# Editing a nanobody against ribosomal protein bL21

The target is bL21 from Mycoplasmatota, a protein of the large ribosomal subunit. Its binding site lies almost entirely on beta strands, where hydrophobic side chains sit among charged ones.

Target sequence: MFAIIETGGKQYRVQENDVLYIERLVADENSEVVFDKVLMLNDKIGSPYVEGAKVKALVEKHGKNKKIIVYKYKSKKNYHKKQGHRQPYTKVQITAIEG

Starting nanobody, 126 residues: EVQLVESGGGLVQPGGSLRLSCAASGRTSSLYTMAWYRQAPGKGRELVAGISKGGIPNYADSVKGRFTISRDNAKNTLYLQMNSLRPEDTAVYYCAARTRRIIGIDRPSEEEYPYWGQGTLVTVSS

Predicted starting complex, target first:
């Protein structure tokens, strides 16, 4: 059984026990979250969402991924400054797909 | 409850070859990804190569073209063929395995691997 969910403006094809790194959610670690924006559940296609479909997940942690290195210039004749940027994420484990 | 046992390490001259094996036992049907990590003296542990249940490999840039990862799902064994060995390849090599698929990140960290072998030493020296 699989579902396609939408969260943080992105789509994910998920199965039970998958681990997802997604855009940061406002949720406590070790709490349950429910994704109700389900675009597809097995062969059922939503319009835009499959009614009654839910994907449950456990929030494992929040953090930041190292994603880019940004060079900053002070002026044409001055030194380069190297900076790393990390994007906020939430790590969840899919615990149930219902619908 | 997966156990991993590495073998095949040893002393080899620069330019030489070694083949590492990792035998998996226990509940091996649940394994999704297997990987080789290495730890050189005084350094952190780094990914060498990984391979999915479907046989899709990935490699660290430092070993690409010289090392080949493979797995035999029927024998529950992971392999690393190491060619054109360099002194910089000297390290303890670890077999690692995980059962969970990981989505939404390019390079899962070693913390995603619950199962580890004890390691096998590879020394590349003239």
């Amino acid at each position: 059984m699989f579902a396609i969910i939408e969260t943080g403006g992105k789509q994910y094809r998920v199965q039970e026990n998958d681990v997802l790194y997604i855009e940061r959610l406002v949720a406590d670690e070790n709490s349950e979250v429910v994704f109700d924006k389900v675009l597809m559940l097995n062969d059922k296609i939503g319009s835009p969402y499959v009614e009654g479909a839910k994907v449950k997940a456990l929030v494992e942690k929040h953090g930041k991924n190292k994603k880019i290195i940004v060079y900053k210039y002070k002026s044409k004749k001055n030194y380069h400054k190297k900076q790393g940027h990390r994007q906020p994420y939430t790590k969840v484990q899919i615990t149930a797909i219902e619908g | 409850e997966v156990q991993l046992v590495e073998s095949g390490g040893g002393l080899v001259q620069p330019g030489g070859s070694l083949r590492l094996s990792c035998a998996a036992s226990g509940r091996t049907s649940s394994l999704y990804t297997m990987a080789w990590y290495r730890q050189a003296p005084g350094k952190g542990r780094e990914l060498v190569a990984g391979i999915s249940k479907g046989g899709i490999p990935n490699y660290a840039d430092s070993v690409k073209g010289r090392f080949t990862i493979s797995r035999d799902n029927a024998k529950n064994t992971l392999y690393l063929q190491m060619n054109s060995l360099r002194p910089e390849d000297t390290a303890v090599y670890y077999c690692a395995a995980r059962t969970r698929r990981i989505i939404g990140i390019d390079r899962p960290s070693e913390e995603e691997y619950p199962y580890w072998g004890q390691g096998t030493l590879v020394t590349v020296s003239s």

All structures and outcomes here are computed predictions, with nothing measured in a lab. Numbering runs sequentially along each chain and follows no antibody scheme.

The starting binder engages through its CDR3 loop. Its R101 and I103 form backbone hydrogen bonds with the target strand carrying V19 and Y21, while its I102, I103 and I105 supply hydrophobic packing. Binder residues R100, R101, E111 and E112 form salt bridges with target E60, D18, K61 and K91, respectively. Each candidate is compared with the current lead, initially this starting design.

## 1. S109L and E112D

Is this binder improved by S109L and E112D, both in CDR3?

Result: It appears so in the prediction. S109 has no steady target contact, whereas leucine rests against target Y21. The shorter D112 keeps the hydrogen bond to Y21 and the salt bridge to target K91, and adds packing on Y21. Binder E111 also gains a bridge to K91. Covering the ring and pairing the charges may both help, but neither edit is isolated. Both carry forward in the current lead.

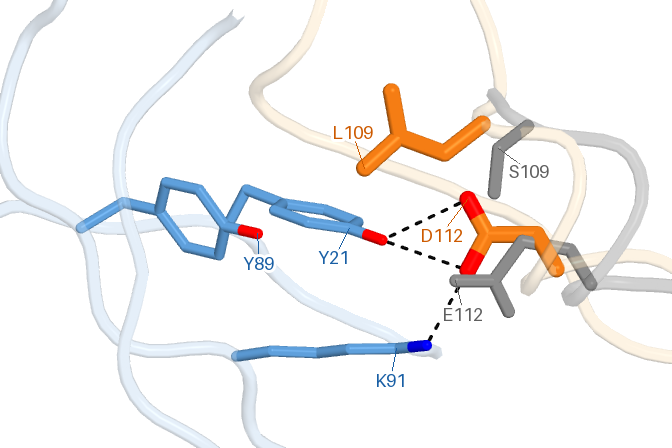
S109L and E112D near target Y21, Y89 and K91, with old side chains gray, new ones orange and target residues blue. Only one of the repeated predictions is pictured each time, with dashes for its possible hydrogen bonds; the text counts only contacts that most of the models share.

## 2. G104I

With G104I in CDR3, is predicted binding tightened or loosened?

Result: Greatly loosened, by the look of it. Glycine only grazes target Y12 and Y21, and the isoleucine candidate cannot be placed reliably. A branched side chain may lack room here, or the loop may need glycine's backbone freedom.

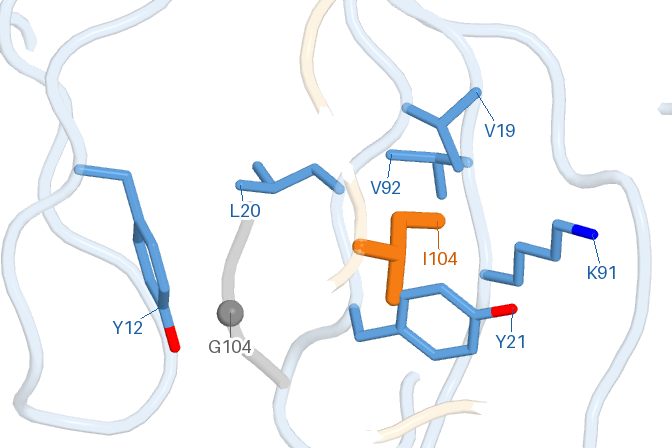
G104I laid onto the lead's pose, near target Y12, L20 and Y21.

## 3. R100Y

Would you expect R100Y in CDR3 to loosen the binder's hold?

Result: Yes, the predicted hold loosens sharply. Arginine lies against target V19, bridges to E60 and hydrogen-bonds to Q93, despite the nearby positive charge of K91. No dependable pose emerges with tyrosine, whose rigid, neutral ring probably cannot reproduce that combination.

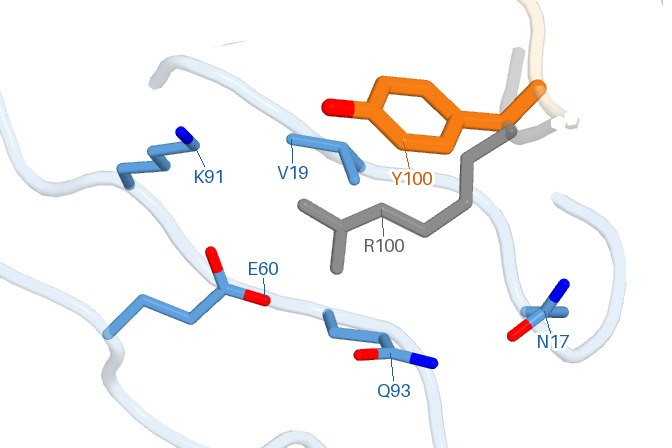
R100Y laid onto the lead's pose, near target V19, E60 and Q93.

## 4. I103P

Does I103P in CDR3 help, hurt or make no difference?

Result: It is predicted to hurt badly. I103 packs against target D18 and L20 and pairs its backbone with V19 and Y21. The candidate's placement is uncertain, but proline lacks an amide hydrogen and constrains the backbone, so disrupted strand pairing is a likely cause.

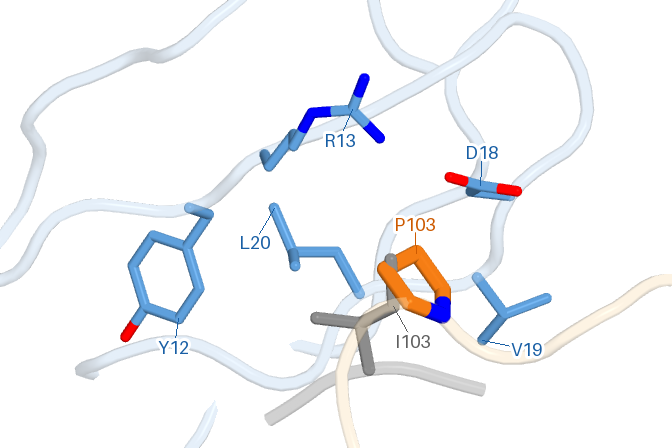
I103P laid onto the lead's pose, near target D18, V19 and L20.

## 5. R101L and I102V

Is the binder improved by the CDR3 edits R101L and I102V?

Result: It appears not; predicted binding is far worse. In the current lead, R101 forms a salt bridge with target D18, and I102 sits against target V19 and Y21. The candidate has no trustworthy pose. Leucine removes a charge and valine trims a hydrophobic contact, and either or both could be responsible.

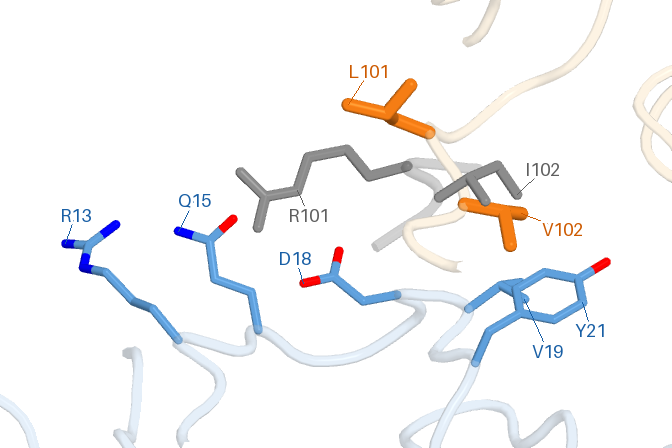
R101L and I102V laid onto the lead's pose, near target D18, V19 and Y21.

## 6. R100T and I105L

With R100T and I105L in CDR3, is binding tightened or loosened?

Result: Loosened, according to the prediction. The short threonine only brushes target N17, V19 and Q93, giving up arginine's bridge to E60 and hydrogen bond to Q93. L105 meets target Y21 as isoleucine does, and binder R101 gains a hydrogen bond to the backbone of target R13. The contacts point toward position 100, though the paired edits leave that unproven.

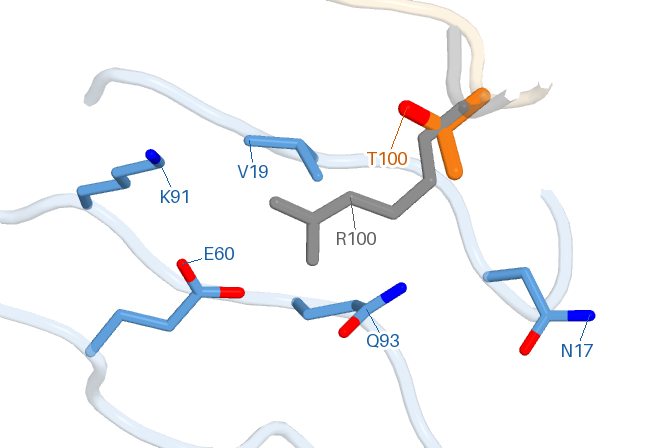
R100T beside target N17, V19, E60 and Q93.

## 7. E111Q

Would you expect E111Q in CDR3 to loosen the binder's hold?

Result: Yes, the modelled hold loosens. Glutamate bridges to target K61 and K91. Glutamine, similar in size but neutral, instead hydrogen-bonds to target Y21, K61 and Y89 and leans on K61. Beside these lysines, a negative charge seems to be worth more than the replacement hydrogen bonds.

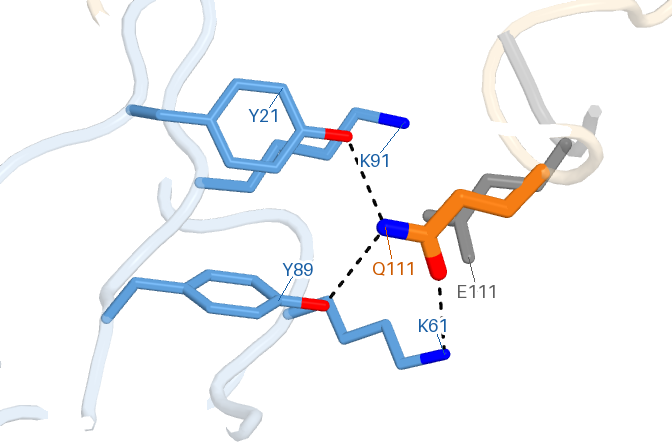
E111Q among target Y21, K61, Y89 and K91.

## 8. R100Q and D112V

How would you rate R100Q with D112V in CDR3: helpful, harmful or neutral?

Result: Very harmful, as computed. The edits remove the charges that pair binder R100 with target E60 and binder D112 with target K91. Valine's side chain also cannot hydrogen-bond to target Y21. The new contacts are uncertain, and the loss cannot be divided between the edits.

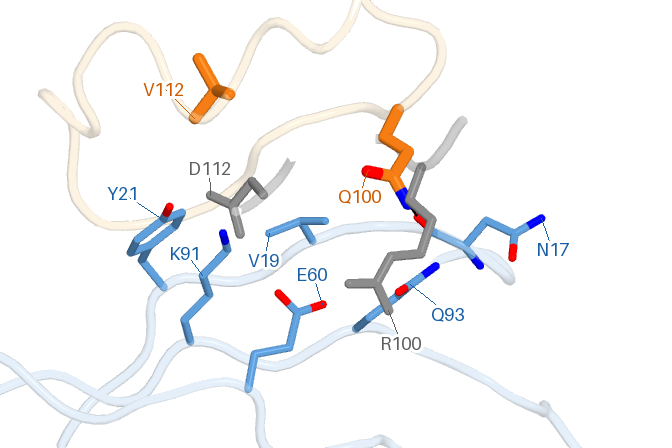
R100Q and D112V with target Y21, E60, K91 and Q93.

## 9. R101H

Is the binder improved by R101H in CDR3?

Result: It appears not; predicted binding worsens greatly. Arginine packs and pairs its charge with target D18, while its backbone bonds to V19. Histidine yields no reliable arrangement. Being shorter, less flexible and mostly neutral, it may be a poor match for this spot beside an acid.

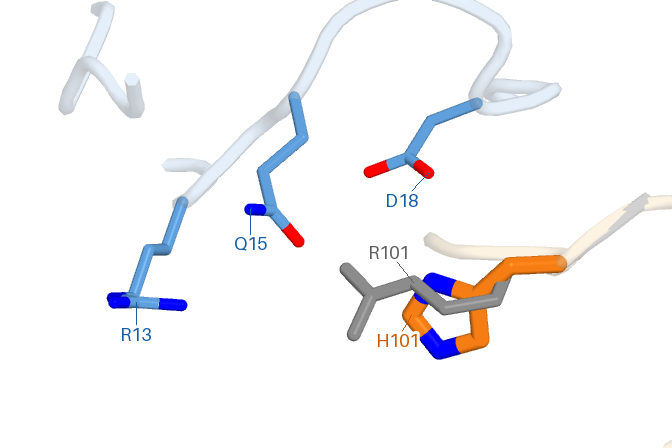
R101H near target R13, Q15 and D18.

## 10. R100K

With R100K in CDR3, is predicted binding tightened or loosened?

Result: Loosened, it seems. Lysine keeps the contacts with target V19 and Q93 but loses the salt bridge to E60. Binder R101 gains a hydrogen bond to the backbone of target R13, evidently too little to compensate. Charge alone appears insufficient at position 100, where arginine's longer reach and broad tip may let it engage E60 and Q93 together.

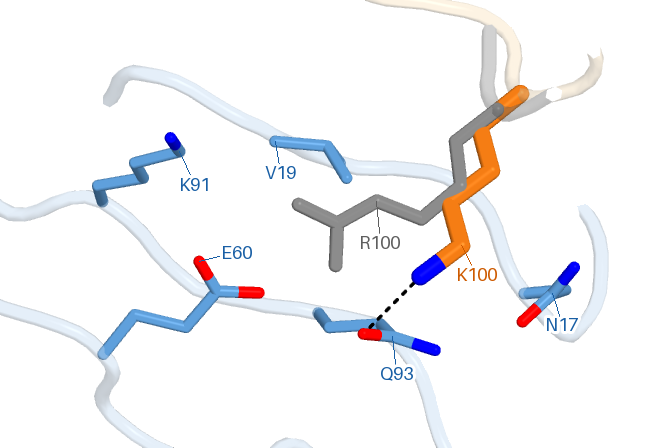
R100K beside target V19, E60 and Q93.

## 11. R98A

Would you expect R98A in CDR3 to loosen the binder's hold?

Result: No, the predicted hold tightens greatly. Neither residue touches the target steadily, so direct contacts do not explain the gain. Nearby, binder R101 gains a hydrogen bond to the backbone of target R13, and binder I103 trades packing on target D18 for V14. Removing a bulky, charged side chain may let the loop settle more favorably. This candidate becomes the current lead.

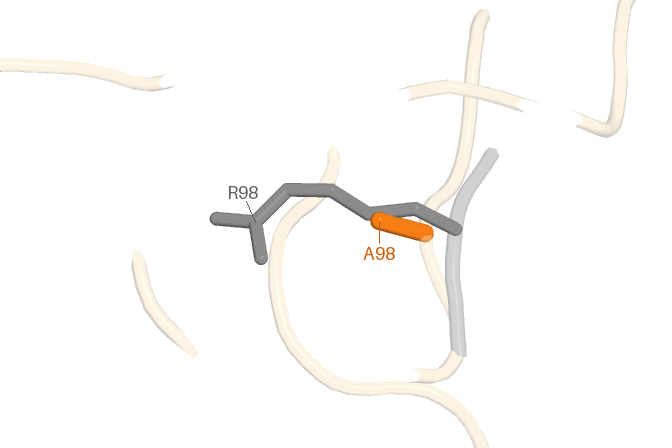
R98A, with no target residue close enough to be drawn.

## 12. L109Y

Does L109Y in CDR3 help, hurt or make no difference?

Result: It is about neutral in the prediction. Tyrosine preserves leucine's packing against target Y21 and adds a hydrogen bond to N65. That bond brings no evident benefit, perhaps because it only replaces bonds to water. The current lead keeps L109.

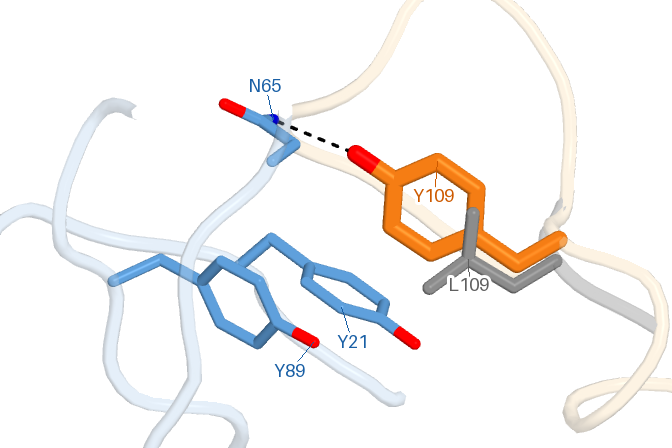
L109Y near target Y21, N65 and Y89.

## 13. R101K

Is the binder improved by R101K in CDR3?

Result: It appears not; predicted binding hardly changes. Lysine retains the backbone bond to target V19 but loses the contacts with D18 and the hydrogen bond to R13. It also avoids arginine's close approach to the positive charge of R13, which may offset those losses. The D18 bridge thus looks dispensable in this lead, and the contrast with histidine suggests that a flexible, positive side chain is what matters. R101 stays.

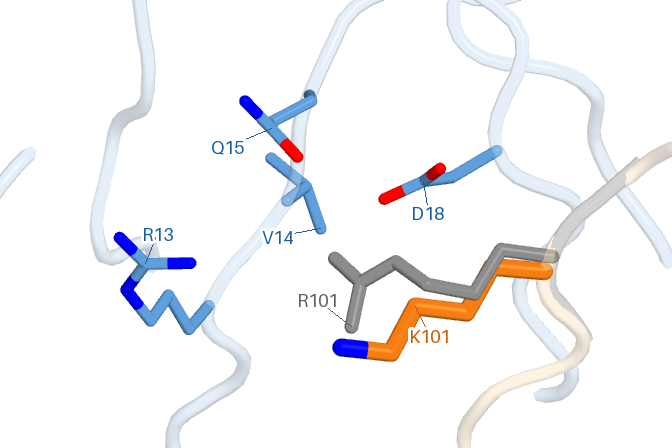
R101K near target R13, V14, Q15 and D18.

## 14. G104F and D112N

With G104F and D112N in CDR3, is binding tightened or loosened?

Result: Much loosened, as modelled. Phenylalanine puts a large ring where glycine skims target Y12 and Y21, and asparagine removes the charge that pairs with target K91. No convincing pose is found. Crowding would agree with G104I, but the lost charge could also contribute.

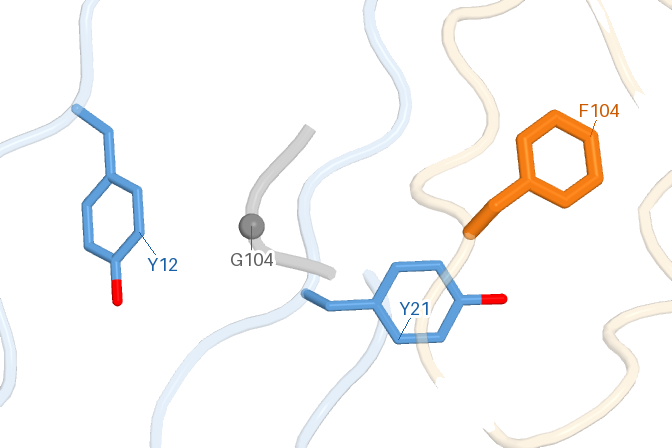
G104F laid onto the lead's pose, beside target Y12 and Y21.

## 15. I102W

Would you expect I102W in CDR3 to loosen the binder's hold?

Result: Yes, the computed hold is far weaker. Isoleucine fits against target V19 and Y21, while the tryptophan candidate has no well-defined placement. Both side chains are hydrophobic, so size and shape are the likelier problem.

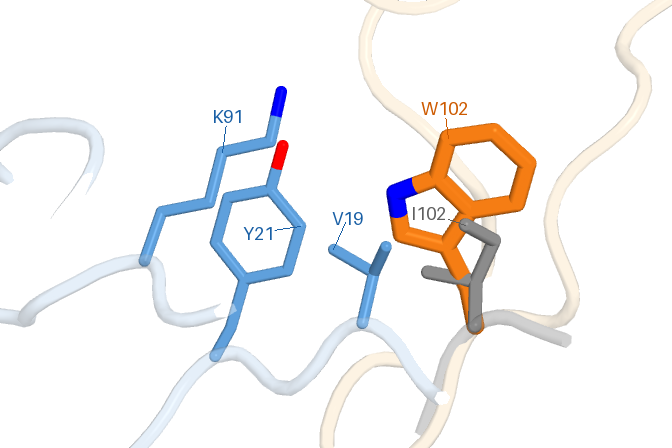
I102W beside target V19, Y21 and K91.

## 16. I103Y

How would you rate I103Y in CDR3: helpful, harmful or neutral?

Result: Strongly harmful in the prediction. In the current lead, I103 nestles against target V14 and L20 while its backbone pairs with V19 and Y21. Tyrosine's contacts cannot be assigned with confidence. Its long, polar-tipped ring may fit this patch poorly and push the paired backbones apart.

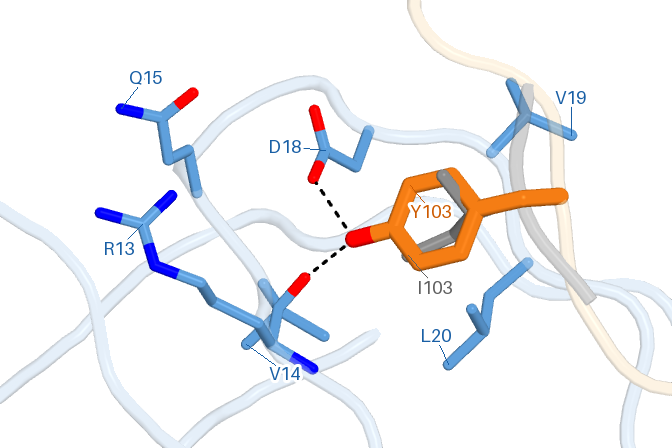
I103Y near target V14, D18, V19 and L20.

## 17. T33D

Is the binder improved by T33D in CDR1?

Result: It appears so; predicted binding improves. Neither threonine nor aspartate makes a lasting target contact, so the contacts leave this unexplained. An effect on loop shape or overall charge is possible. The edit is carried forward.

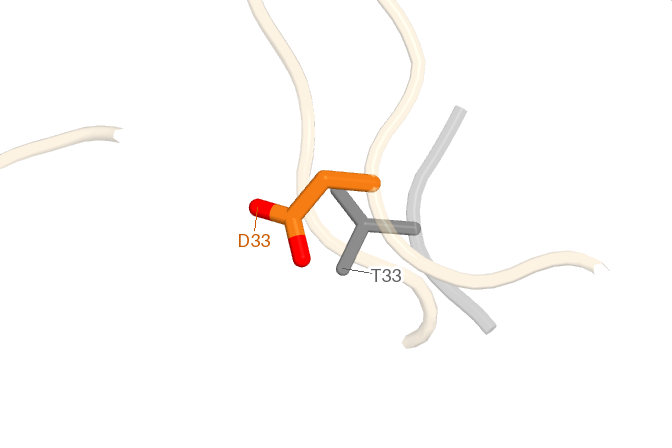
T33D, with no target residue close enough to be drawn.

## What this target wants from a binder

The best design overall is candidate 17, which carries T33D, R98A, S109L and E112D. It ranks far above the start, and its interface is predicted with confidence.

Final sequence: EVQLVESGGGLVQPGGSLRLSCAASGRTSSLYDMAWYRQAPGKGRELVAGISKGGIPNYADSVKGRFTISRDNAKNTLYLQMNSLRPEDTAVYYCAAATRRIIGIDRPLEEDYPYWGQGTLVTVSS

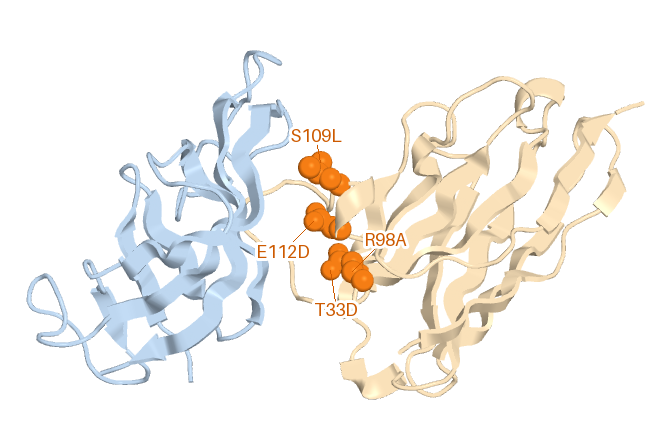
The whole final complex, with the target pale blue, the binder pale orange and side chains that differ from the start as orange spheres.

The predictions favor a CDR3 that pairs its backbone, at positions 101 and 103, with target V19 and Y21. Medium-sized hydrophobic side chains surround that pairing: binder I102 on target V19 and Y21, binder I103 on target V14 and L20, and binder I105 and L109 on target Y21. Tyrosine serves about equally well at 109.

Around this core, they favor complementary charges. Binder position 100 prefers arginine, reaching target E60 and Q93, while 101 accepts arginine or lysine. Binder E111 faces target K61 and K91, and binder D112 engages target K91 and Y21. Away from direct contact, alanine is favored over arginine at 98 and aspartate over threonine at 33.

The predictions argue against bulk in place of the binder's G104, large aromatic rings at 102 or 103, proline at 103, histidine at 101, and neutralizing the charge at 100 or 111.